# Minibinder variants against a cupin from Clostridiales bacterium

Target: MDIVEYRGEDYSTVITYESWRVGLIRWAERFERIVYFERHNQTDEVFVLLCGEATLYIADEELNVTEYKMERGILYNVRRAEWHAITLLRDALVMVVENADTTTENSDYVYPDGSPVK

Starting binder: NEEAEEEYQRLMQRLMIFLVNMMEQLQRMREAGEDDDEEYEKLLRDFSEALRIMLSDIDAAEKKRQ

All structures and all effects on binding described here were computed by a structure prediction model; none was measured in a laboratory.

## 1. L15F, E24K, R30Q, D35N

This variant carried four mutations, three in helix 1 and D35N in the loop after it. It was inferior by the score to the incumbent, here the starting design, which stayed in place. Arg30 had formed a salt bridge with target Asp44, and Asp35 one with target Arg79. Gln30 and Asn35 made hydrogen bonds to those residues instead, probably a weaker substitute for paired charges. Lys24 lost a hydrogen bond to target Trp20, and Phe15 moved from target Met95 to Leu50. The four effects cannot be separated.

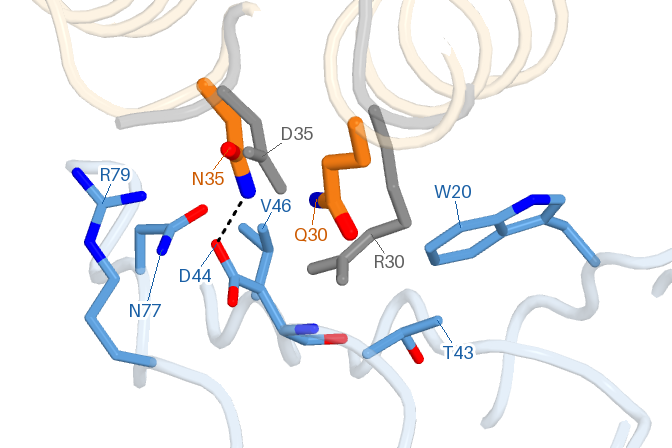
Close-up of R30Q and D35N, with the old side chains in gray, the new ones in orange and target residues Trp20, Thr43, Asp44, Val46, Asn77 and Arg79 in blue. Only one of the repeated predictions is pictured each time, with dashes for its possible hydrogen bonds; the text counts only contacts that most of the models share.

## 2. M23I, E24W, F47L

Two mutations in helix 1 were joined by one in helix 2. Predicted binding was reduced, and the incumbent was kept. Met23 had lain against target Trp20, Asp44, Glu45, Val46 and Val97; Ile23 kept only Trp20, Asp44 and Val46. Trp24 stacked up contacts with target Glu18 and Trp20 but gave up the hydrogen bond Glu24 had made to Trp20. Leu47 lost Phe47's contact with target Leu75. The smaller side chains at 23 and 47 may have covered too little nonpolar surface, though the share of each mutation is unknown.

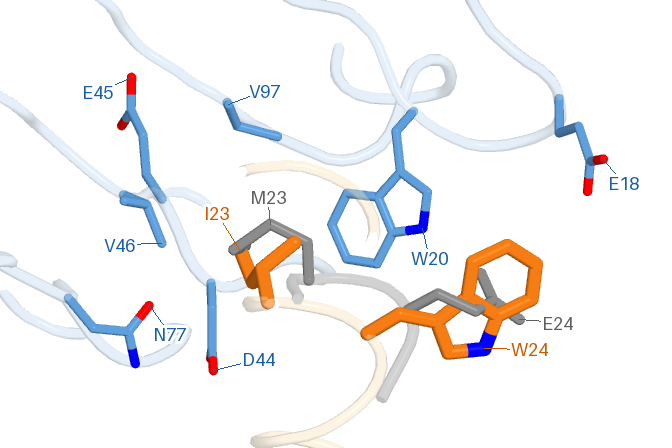
Close-up of M23I and E24W, with target residues Glu18, Trp20, Asp44, Glu45, Val46, Asn77 and Val97.

## 3. M16A

A single mutation shortened a side chain in the middle of helix 1. The variant was superior by the score and became the new incumbent. Met16 had touched target Val14, Ile15, Val22 and Met95, whereas Ala16 kept only Ile15 and Val22. The contacts therefore do not explain the gain; a smaller side chain may simply have fitted this crowded, nonpolar stretch better. Binder Glu24 now also sat near target Glu18, a pairing of like charges.

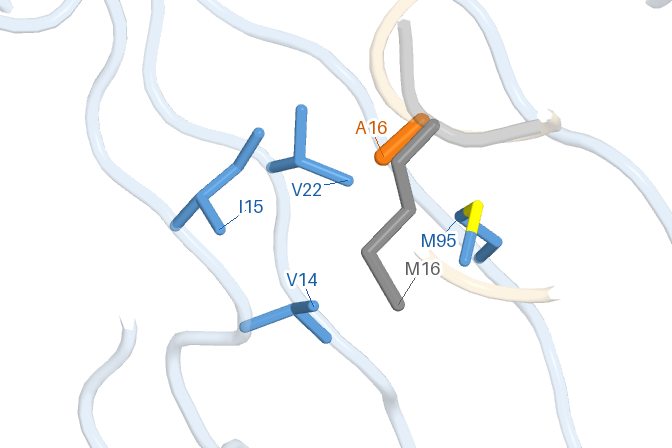
Close-up of M16A, with target residues Val14, Ile15, Val22 and Met95.

## 4. L19Y

This mutation put an aromatic ring with a hydroxyl group at position 19 of helix 1. The result was a large predicted loss, so Ala16 was retained without it. Leu19 had been buried against target Val48, Met95 and Val97. The model could not place Tyr19 with confidence, so its contacts cannot be read. The added size and polarity probably suited this nonpolar surface badly.

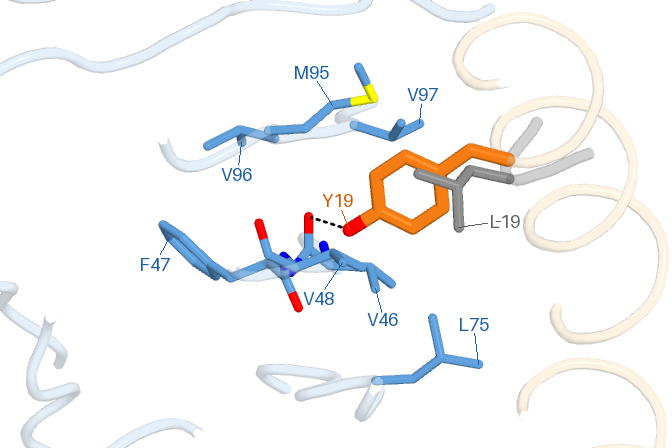
Close-up of L19Y, with target residues Val46, Phe47, Val48, Leu75, Met95, Val96 and Val97.

## 5. L19T

Here the same leucine gave way to a smaller, more polar side chain. Predicted binding was reduced, and the incumbent stood. Thr19 still met target Met95 and Val97 but no longer Val48. Nearby, binder Met22 lost target Val46 and binder Tyr40 lost target Arg79. Less nonpolar surface at position 19 is the likely reason.

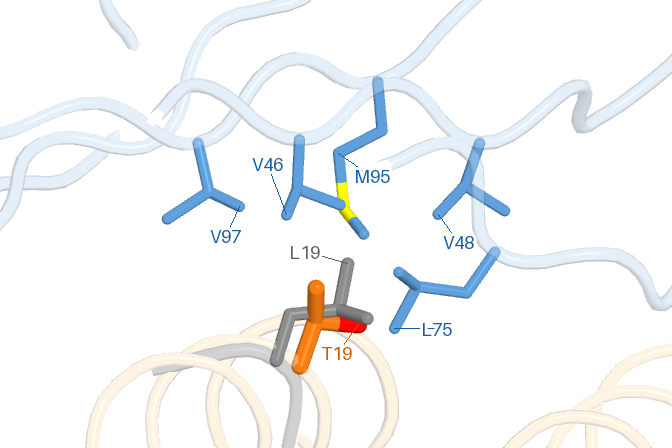
Close-up of L19T, with target residues Val46, Val48, Leu75, Met95 and Val97.

## 6. L19H, L26N, L51I, L55F

Four leucines changed together, two in each helix. This variant was far inferior by the score and was dropped. In the incumbent, Leu19 covered target Val48, Met95 and Val97, Leu51 covered Val48, Gly73 and Leu75, and Leu55 lay on Arg72; Leu26 made only slight contact with Asn77. None of the four new side chains had a reliable predicted position. Polar histidine in place of Leu19 may have contributed, but the combination hides which mutation did the harm.

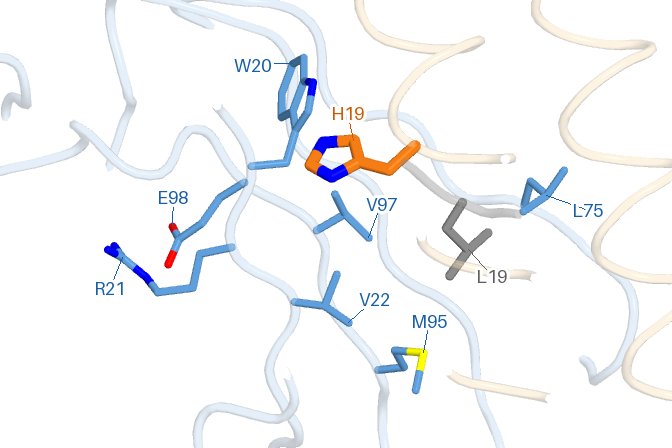
Close-up of L19H, with the variant laid onto the earlier design's pose and target residues Trp20, Arg21, Val22, Leu75, Met95, Val97 and Glu98.

## 7. Q13V, E24Q, D46E

Two mutations fell in helix 1 and one in helix 2. Together they gave a predicted gain, and all three were carried forward. Val13 kept Gln13's contacts with target Met1 and Ile3, while position 46 had no steady target contact before or after. Gln24 stayed against target Trp20, though without the earlier hydrogen bond, and rested on target Glu18. Removing a negative charge beside Glu18 plausibly helped, but E24Q was not tested alone.

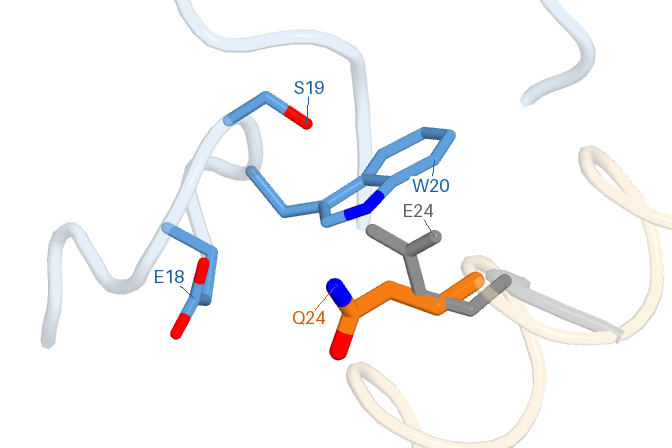
Close-up of E24Q, with target residues Glu18, Ser19 and Trp20.

## 8. L19F

Position 19 received a phenylalanine, nonpolar like leucine but larger. Predicted binding was much reduced, leaving the incumbent unchanged. Phe19 kept target Val48, Met95 and Val97 and even added Leu75, so its own contacts do not account for the drop. In helix 2, binder Leu44 lost target Leu75, and Arg52 lost its hydrogen bond to the backbone of target Gly73. The ring may have been too large for the space.

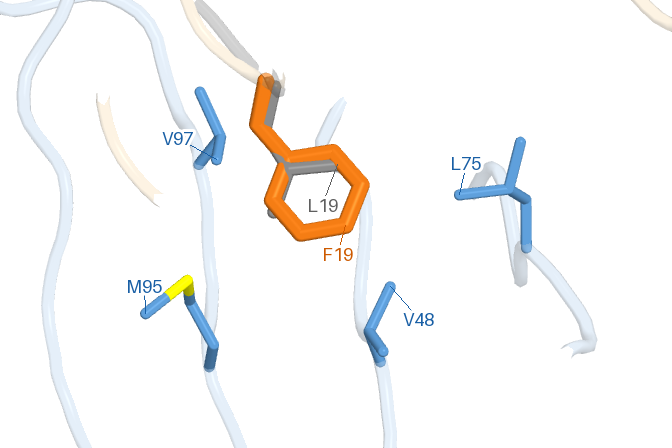
Close-up of L19F, with target residues Val48, Leu75, Met95 and Val97.

## 9. I17F, V20I, M22F, Q27R

All four mutations lay in helix 1. The variant was superior by the score, and the whole set entered the incumbent. Phe17 exchanged target Met1 for Ile15 and Tyr17. Ile20 kept target Tyr17 and Trp20 and added Val22; Phe22 kept Val46 and Leu75 and added Asn77. Arg27 lay on target Trp20 and hydrogen-bonded to Ser19, where Gln27 had made only slight contact. Hydrogen bonds also appeared from binder Gln24 to target Trp20, Tyr40 to Asn77, and the Ser48 side chain to the backbone of Leu75. Larger nonpolar side chains probably covered more of the target, although no single mutation can be credited.

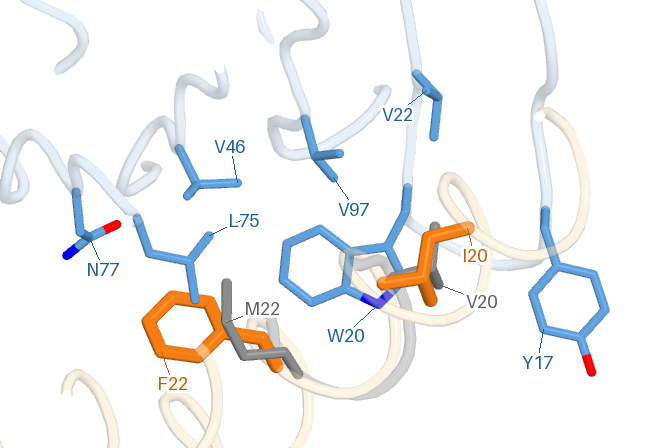
Close-up of V20I and M22F, with target residues Tyr17, Trp20, Val22, Val46, Leu75, Asn77 and Val97.

## 10. F17L, L19A, L51Q, L55M

Two mutations in helix 1 were combined with two in helix 2. A large predicted loss followed, and none was kept. The incumbent's Phe17 met target Ile15 and Tyr17, Leu19 met Val48, Met95 and Val97, Leu51 met Val48, Gly73 and Ile74, and Leu55 met Arg72. The model was unsure where any of the replacements sat. Lost nonpolar bulk at 19 and added polarity at 51 are plausible causes, but they were not separated.

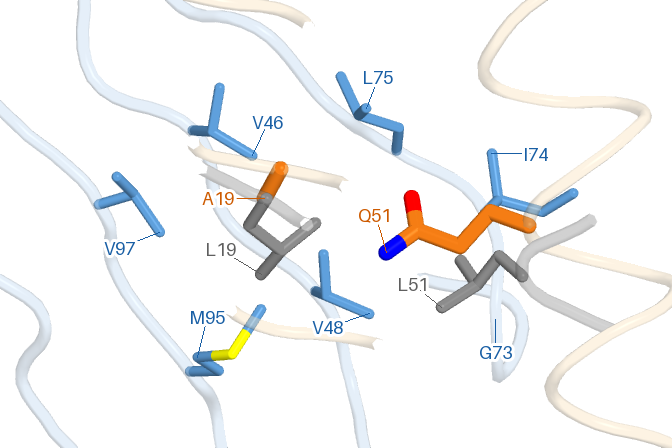
Close-up of L51Q and L19A, with target residues Val46, Val48, Gly73, Ile74, Leu75, Met95 and Val97.

## 11. Y40G

This mutation removed the whole side chain at position 40 in helix 2. The variant was inferior by the score, and Tyr40 stayed. Tyr40 had hydrogen-bonded to target Asn77 and lain against Arg79; Gly40 had no steady target contact. Binder Arg52 also lost its hydrogen bond to the backbone of target Gly73. With no side chain, glycine could not replace either of tyrosine's interactions, which likely explains the loss.

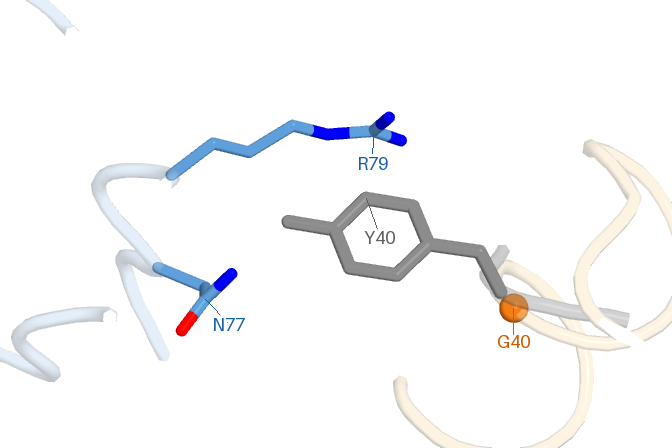
Close-up of Y40G, with target residues Asn77 and Arg79.

## 12. L15K, L19P, F22L, L55M

Three mutations in helix 1 came with one in helix 2. Predicted binding fell by a large margin, and the incumbent remained. Leu15 had touched target Met95, Leu19 the trio Val48, Met95 and Val97, Phe22 the residues Val46, Leu75 and Asn77, and Leu55 Arg72. No replacement was placed with confidence. Proline tends to disrupt helices, so L19P was a likely contributor, though not a proven one.

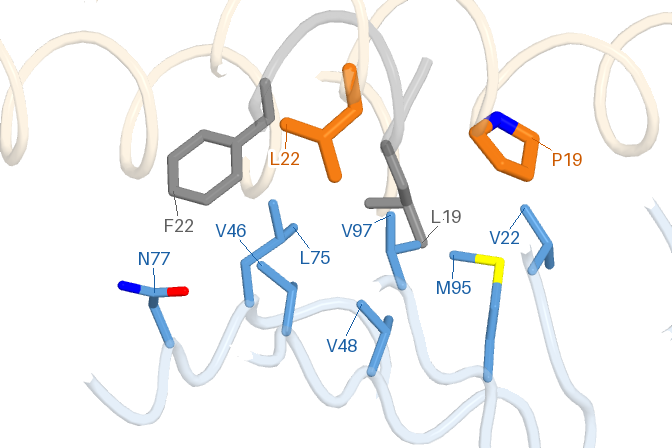
Close-up of L19P and F22L, with target residues Val22, Val46, Val48, Leu75, Asn77, Met95 and Val97.

## 13. F22Q

A polar side chain replaced the aromatic one at position 22 of helix 1. The variant was far inferior by the score and went no further. Phe22 had lain on target Val46, Leu75 and Asn77; Gln22 held no steady contact. Around it, binder Ile20 lost target Tyr17, while Gln24 and Arg27 lost their hydrogen bonds to Trp20 and Ser19. Glutamine was probably too polar to fill a largely nonpolar site.

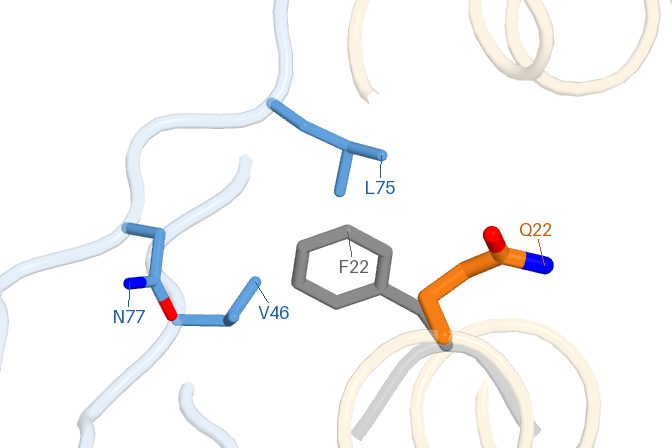
Close-up of F22Q, with target residues Val46, Leu75 and Asn77.

## 14. L26Y, S48P, R52N, L55Y

One mutation near the end of helix 1 joined three in helix 2. The outcome was a large predicted loss, and the incumbent was retained. Tyr55 actually gained contacts with target Leu50 and Gly73 and a hydrogen bond to the backbone of Leu49, while Tyr26 stayed on Asp44. Against that, the side-chain hydrogen bonds from Ser48 to the backbone of target Leu75 and from Arg52 to that of Gly73 disappeared, and binder Leu51 lost Val48 and Ile74. Proline within helix 2 may have disturbed it, but the mutations were not isolated.

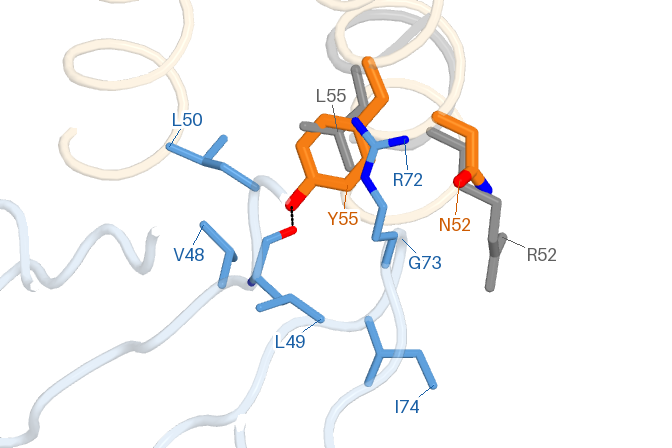
Close-up of L55Y and R52N, with target residues Val48, Leu49, Leu50, Arg72, Gly73 and Ile74.

## 15. E31A

This mutation removed a negative charge from helix 1. Predicted binding was essentially unchanged, and the incumbent kept Glu31. Neither Glu31 nor Ala31 had a steady contact with the target, which probably explains the indifference.

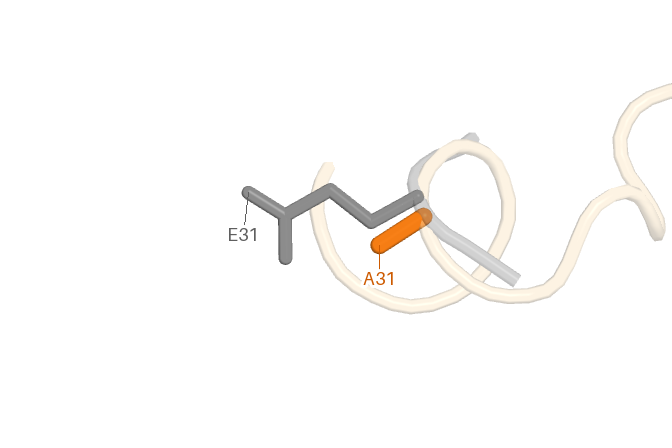
Close-up of E31A, where no target residue is close enough to be drawn.

## 16. A16M, I20V, M23D, L44Q

Three mutations in helix 1, one of them restoring Met16, were joined by one in helix 2. Predicted binding was reduced, and the incumbent held. Met16 recovered target Val14 and Ile15, and Gln44 gained a hydrogen bond to the backbone of Leu75. Val20, however, kept only target Trp20, and Asp23 lost Val46 and Val97 while sitting near Asp44. That pairing of like charges was probably unfavorable, though the other mutations may also have mattered.

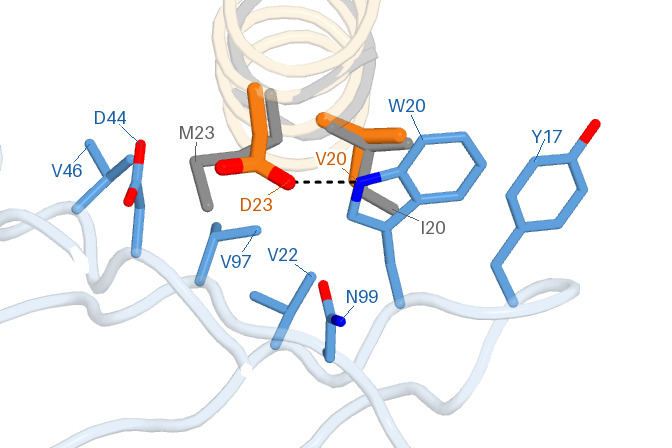
Close-up of M23D and I20V, with target residues Tyr17, Trp20, Val22, Asp44, Val46, Val97 and Asn99.

## The best design

The overall best was the variant from section 9, far superior by the score to the starting design. It combined M16A, Q13V, E24Q, D46E, I17F, V20I, M22F and Q27R.

Final binder: NEEAEEEYQRLMVRLAFFLINFMQQLRRMREAGEDDDEEYEKLLREFSEALRIMLSDIDAAEKKRQ

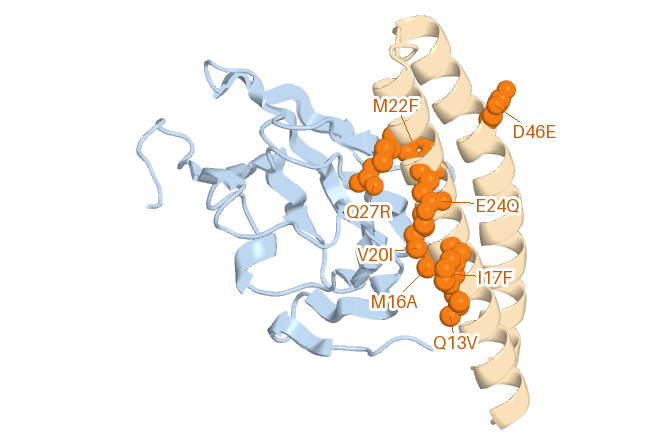
The whole final complex, with the target in pale blue, the binder in pale orange and the side chains that differ from the start as orange spheres.

## What this target wants from a binder

The predictions favor a nonpolar face on helix 1. Position 19 was the clearest case: leucine suited target Val48, Met95 and Val97, while threonine, tyrosine and phenylalanine each did worse alone, so both polarity and extra size are best avoided there. Position 22 favored a large nonpolar side chain, with phenylalanine in the best design and glutamine strongly disfavored. Alanine was preferred to methionine at 16. Phenylalanine at 17, isoleucine at 20 and methionine at 23 belonged to the best design, but their separate worth was not established.

Around that face, polar groups appeared useful where they had partners. Arg30 paired with target Asp44, and Asp59 with Arg72. Neutral Gln24 avoided placing a negative charge beside target Glu18, and Arg27 reached Ser19, though both arrived in combinations.

On helix 2, Tyr40 earned its place through target Asn77 and Arg79. Leu51 and Leu55, with the hydrogen-bonding side chains of Ser48 and Arg52, completed the predicted interface, but changes there were tested only in groups. The predictions advise against proline within either helix, with the same caveat, and suggest that positions without target contact, such as 31, matter little.